Scientist: The target is the peptidoglycan-associated lipoprotein Pal from Thermodesulfobacteriota, possibly just one domain of it.

Target sequence: MQSTPAPEPRSLTESEIREQQRKQVQREVGNMIFFAFNSYELTPESRNILSTKADSLKKYSLFNLVIEGHCDERGTSEYNLALGERRAKASQQFLNHLGVAGERLTVVSCGKERPQDTGHSEAAWSKNRRDEFKIQN

Starting minibinder: GMSPSEQEELLFDLVQRLSEAREEGNKERVEELKEEIIENAPEEEKEVIRKLLSNPDFDLQELVEIIDEYFANQ

Colleague: Every structure and effect here is computed, from comparisons of predicted interfaces, and none is measured.

Scientist: What does Glu23→Asp do in the binder's first helix?

Colleague: Computed binding goes down sharply. Glu23 rests against Thr76 in a target loop, whereas the variant has no reliable placement on Pal. Aspartate keeps the charge but is one carbon shorter, so reach may matter here.

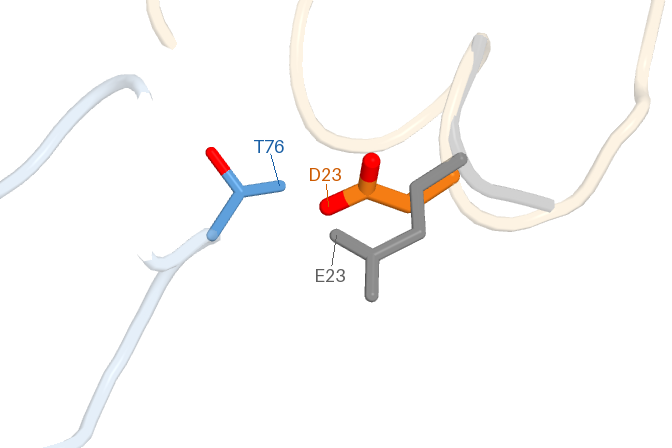
Glu23→Asp overlaid on the earlier pose near Thr76, with the old side chain gray, the new one orange and target residues blue. Only one of the repeated predictions is pictured each time, with dashes for its possible hydrogen bonds; only those that persist from model to model count as bonds in the text.

Scientist: And Phe12→Leu + Val15→Trp + Gln16→His, along the same helix?

Colleague: That is expected to be a much weaker binder. All three original residues meet the target's Tyr79, Phe12 through a backbone hydrogen bond and the others by packing. The variant's pose is uncertain, and no single change can be blamed.

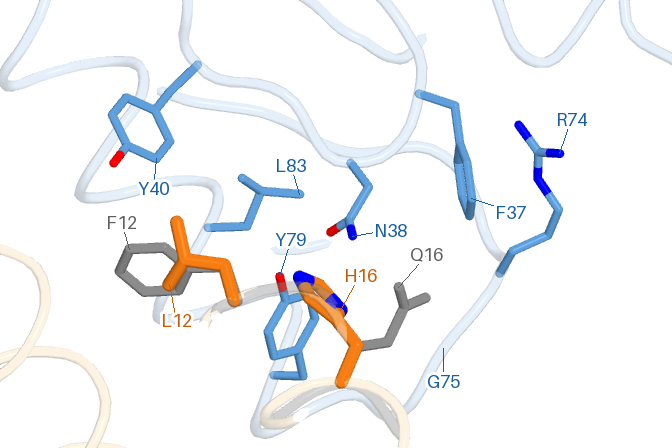
Gln16→His and Phe12→Leu overlaid on the earlier pose, near target Asn38, Tyr40 and Tyr79.

Scientist: What about Ser19→Tyr, also in the first helix?

Colleague: The modelled interaction gets far weaker. Ser19 hydrogen-bonds to the target's Thr76, and with tyrosine no convincing complex forms. Tyrosine has a hydroxyl too, but its ring probably holds that group too far out.

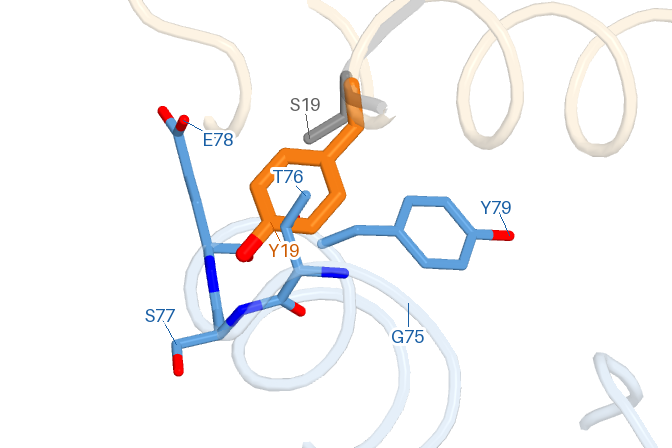
Ser19→Tyr overlaid on the earlier pose, beside target Thr76, Glu78 and Tyr79.

Scientist: Suppose the only change is Val15→Tyr.

Colleague: It is expected to reduce affinity greatly. The compact valine sits against Pal's Tyr79, and the variant cannot be positioned with confidence. There may be no room for a second ring there.

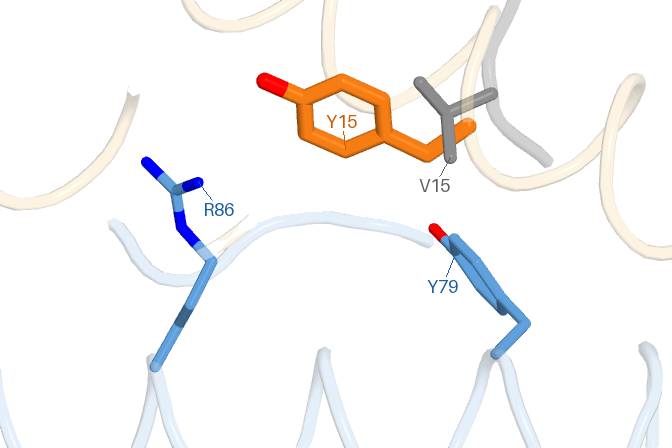
Val15→Tyr with target Tyr79 and Arg86.

Scientist: How does Glu8→Gly fare, early in that helix?

Colleague: Computed binding goes down. Glu8 hydrogen-bonds to Tyr40 in a target loop, while glycine makes no lasting contact. Losing that bond is the likely cost, and glycine also tends to loosen helices.

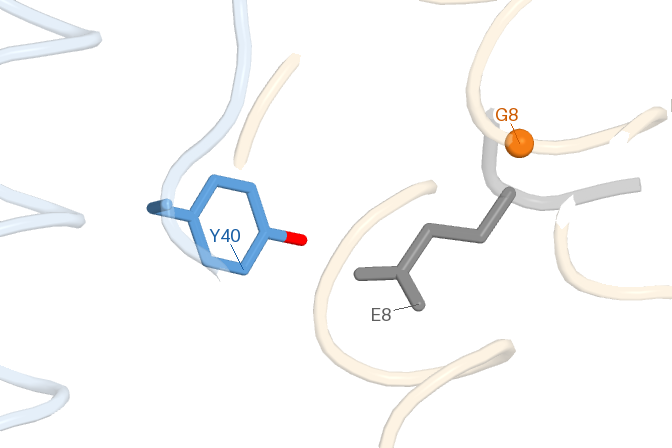
Glu8→Gly with target Tyr40.

Scientist: What happens with Val64→Lys, in the binder's fourth helix?

Colleague: The modelled interaction gets much weaker. Val64 nestles against Ala82 and Arg86 on a target helix, and the lysine variant lacks a dependable pose. A long, positive side chain plausibly suits neither the snug spot nor the neighboring arginine.

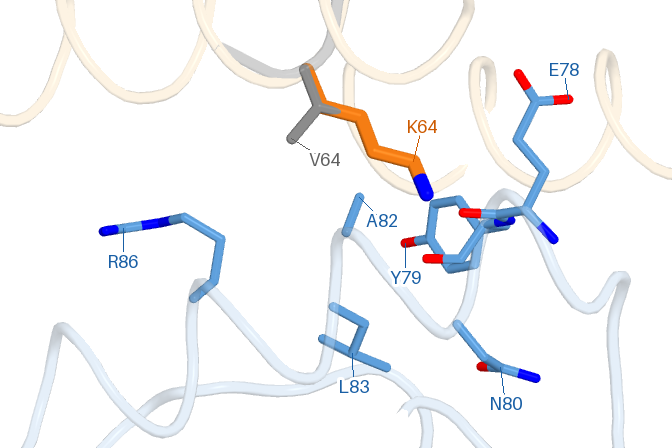
Val64→Lys overlaid on the earlier pose, near target Tyr79, Ala82 and Arg86.

Scientist: Back in the first helix, what about Ser19→Pro?

Colleague: Computed binding goes down steeply, and the placement is again uncertain. Proline cannot supply serine's hydrogen bond to Pal's Thr76, and it may kink the helix. Together with the tyrosine result, this suggests the position needs a small polar group.

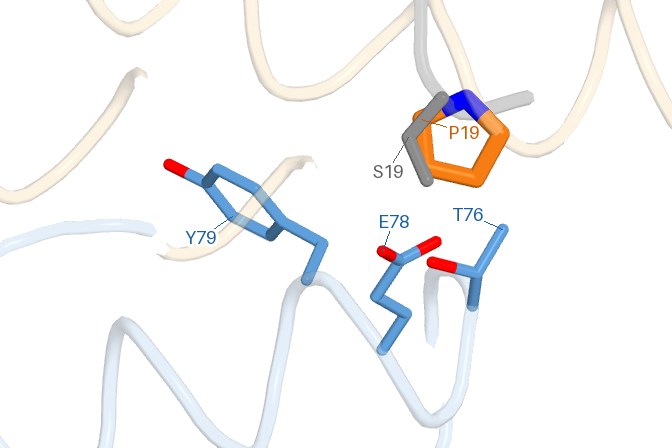
Ser19→Pro overlaid on the earlier pose, with target Thr76, Glu78 and Tyr79.

Scientist: And Gln61→Arg, in the fourth helix?

Colleague: Computed binding stays about level, so the change is not kept. Gln61 touches the target's Ala82 and hydrogen-bonds to its Glu85. Arginine could pair with that glutamate but only grazes it, and the binder's Asp68 stops packing against Pal's Arg86. The contacts don't explain why these losses cost so little.

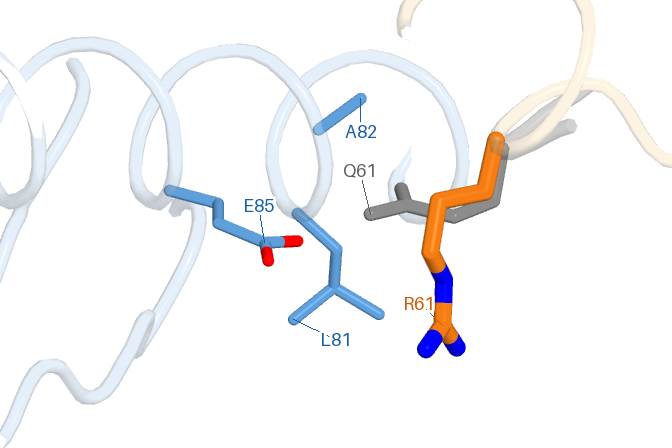
Gln61→Arg with target Leu81, Ala82 and Glu85.

Scientist: What does Glu9→Gln do in the first helix?

Colleague: It is expected to enhance affinity, and this variant becomes the working design. Glu9 has no stable contact, but Gln9 hydrogen-bonds to the backbone of Asn38 in a target loop. An amide can donate a hydrogen bond where a charged carboxylate cannot, which may explain the gain.

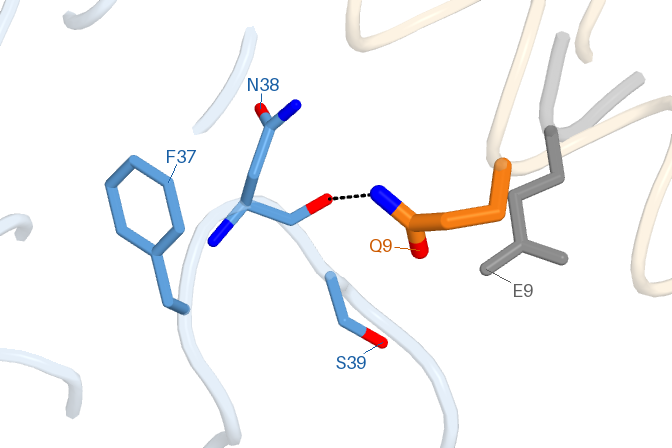
Glu9→Gln with target Phe37, Asn38 and Ser39.

Scientist: On that background, what about Leu60→Phe in the fourth helix?

Colleague: The modelled interaction gets far weaker. Leu60 lies against Pal's Glu78 and Tyr79, and the variant has no trustworthy pose. Both side chains are hydrophobic, so the rigid ring may simply fit less well.

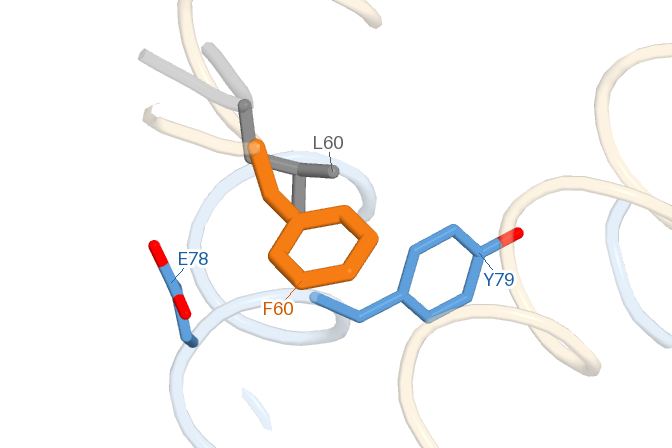
Leu60→Phe with target Glu78 and Tyr79.

Scientist: And Gln16→Phe, in the first helix?

Colleague: Computed binding goes up greatly, making this the working design. Gln16 leans on the target's Tyr79. Phenylalanine keeps that contact and also reaches its Phe37, Asn38, Arg74 and Gly75. The ring appears to fill a hollow between two loops and a helix, burying surface that glutamine leaves open.

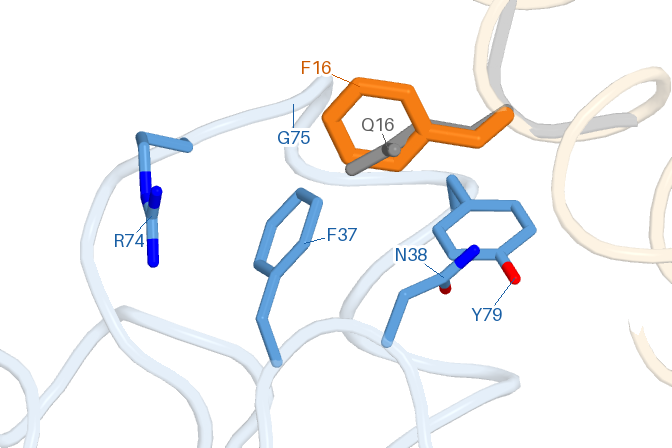
Gln16→Phe among target Phe37, Asn38, Arg74, Gly75 and Tyr79.

Scientist: How about Asp13→Gly, one turn earlier?

Colleague: That is expected to be a weaker binder. Asp13 hydrogen-bonds to Pal's Asn38, which glycine hardly reaches. The binder's Gln9 also loses its bond to that residue, and its Glu20 comes away from the target's Gly75. A regained bond from binder Gln61 to target Glu85 does not compensate. Asp13 may help steady the whole attachment around Asn38.

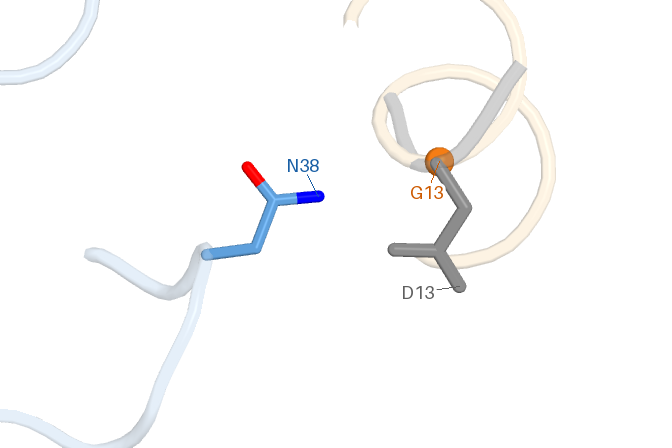
Asp13→Gly with target Asn38.

Scientist: What comes of Phe12→Met + Glu24→Ala + Glu36→Gln?

Colleague: The modelled interaction gets stronger, and all three changes enter the working design. Met12 keeps Phe12's backbone hydrogen bonds to the target's Asn38 and Tyr79, but its side chain settles against Tyr40 and Tyr79 instead of Arg86. Binder Glu20 loses its contact with target Gly75.

Positions 24 and 36, in the first and second helices, make no persistent contact before or after. Flexible methionine may fit the tyrosines better, but removing two negative charges could also matter, so the credit cannot be assigned.

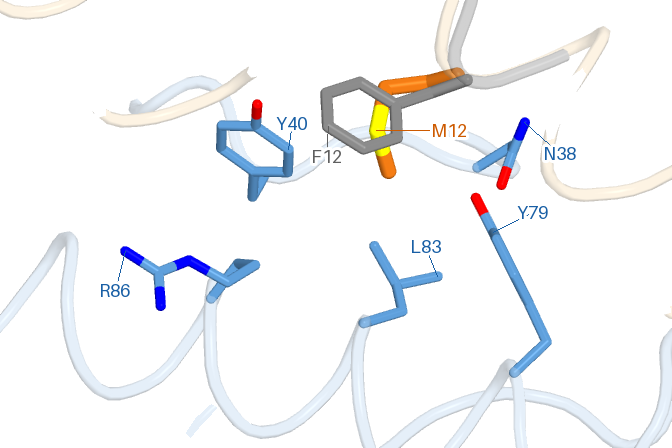
Phe12→Met with target Asn38, Tyr40, Tyr79, Leu83 and Arg86.

Scientist: And Leu60→Phe + Ile67→Tyr + Asp68→Tyr, all in the fourth helix?

Colleague: Together they are expected to reduce affinity. Phe60 does sit against Pal's Glu78 and Tyr79 here, as leucine does, and Tyr67, like isoleucine, only brushes its Tyr40. Tyr68 still lies against the target's Tyr40 and Arg86 and adds packing and a hydrogen bond with Gln93, but it gives up aspartate's salt bridge to Arg86.

The binder's Met12 and Val64 also lose their packing with Tyr79 and Ala82, respectively. The added bulk may shift the helices, though no one change is isolated.

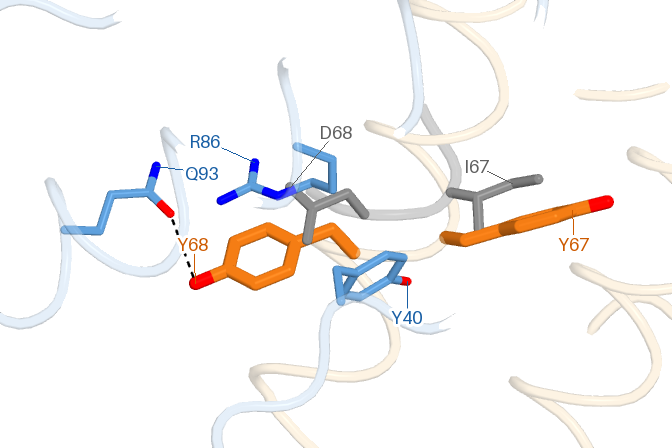
Asp68→Tyr and Ile67→Tyr with target Tyr40, Arg86 and Gln93.

Scientist: What about Val15→Ser + Glu65→Asp + Asp68→Tyr?

Colleague: Computed binding is essentially unchanged, so the working design stays. Ser15 scarcely meets the target's Tyr79, and the binder's Met12 loses its packing there too. Tyr68 again trades the Arg86 salt bridge for contact with Pal's Gln93. Nearby in the fourth helix, Asp65 forms its own salt bridge to Arg86, where Glu65 only skims Arg86 and Lys89. Gains and losses may cancel.

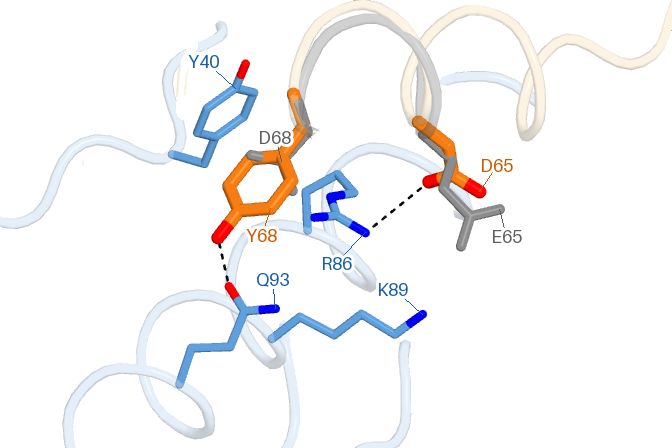
Asp68→Tyr and Glu65→Asp with target Tyr40, Arg86, Lys89 and Gln93.

Scientist: And Glu65→Asp by itself?

Colleague: Computed binding goes down. Asp65 again replaces glutamate's faint contacts with a salt bridge to the target's Arg86, so the contacts don't account for the decline. With the binder's Asp68 already paired to that arginine, a second partner may add little, and aspartate is less favorable in a helix.

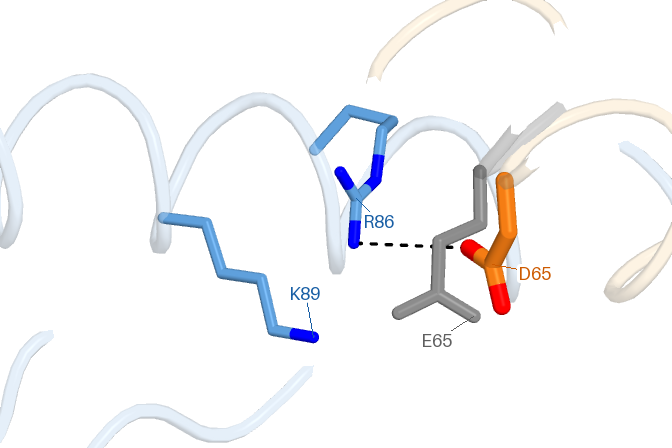
Glu65→Asp with target Arg86 and Lys89.

Scientist: What does Met12→Phe + Phe16→Tyr + Val64→His do?

Colleague: That variant is expected to be a far weaker binder. Phe12 keeps the contact with Pal's Tyr40 and the backbone bond to Tyr79, but loses the Asn38 bond and the Tyr79 packing. Tyr16 gains a hydrogen bond to the target's Gly75 backbone while losing touch with Asn38.

His64 meets the target's Tyr79 and Ala82 rather than Ala82 and Arg86, and binder Gln61 leaves Ala82. Crowding or the burial of polar groups could be responsible, but the changes cannot be separated.

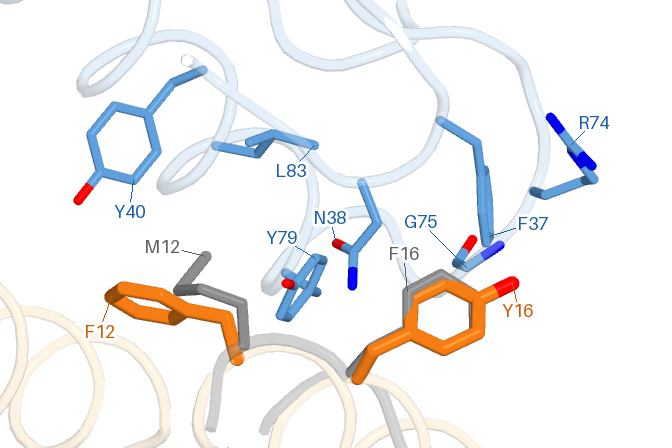
Phe16→Tyr and Met12→Phe near target Phe37, Asn38, Tyr40, Gly75 and Tyr79.

Scientist: Which design comes out best overall?

Colleague: The one carrying Glu9→Gln + Phe12→Met + Gln16→Phe + Glu24→Ala + Glu36→Gln. It is expected to be a much stronger binder than the start, and its interface is predicted with confidence.

Final sequence: GMSPSEQEQLLMDLVFRLSEAREAGNKERVEELKEQIIENAPEEEKEVIRKLLSNPDFDLQELVEIIDEYFANQ

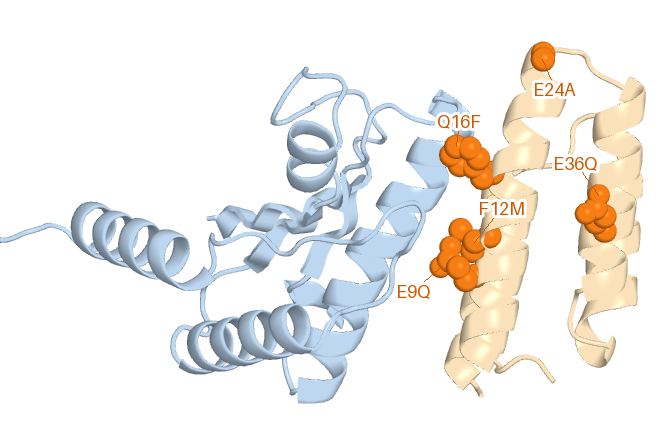
The final complex, with the target pale blue, the binder pale orange and side chains that differ from the start as orange spheres.

Scientist: So what does this target want from a binder?

Colleague: The predictions favor close packing around Pal's Tyr79 from the binder's first and fourth helices. Phenylalanine at binder position 16, reaching toward the target's Phe37 and Gly75, gives the clearest gain. Around it they favor moderately sized hydrophobic side chains: Val15, Leu60, Val64 and, with less certain credit, Met12.

They also favor polar partners around that core. The binder's Glu8 bonds to the target's Tyr40, Gln9 and Asp13 to Asn38, and the small Ser19 to Thr76, which Glu23 also reaches. Salt bridges join binder Arg22 to target Glu78 and binder Asp68 to target Arg86, though neither is tested alone.

The predictions argue against aromatic rings at binder positions 15, 19 and 60, lysine at 64, proline at 19, glycine at 8 or 13, and shortening Glu23 or Glu65 to aspartate. An added salt bridge or hydrogen bond does not by itself guarantee stronger predicted binding.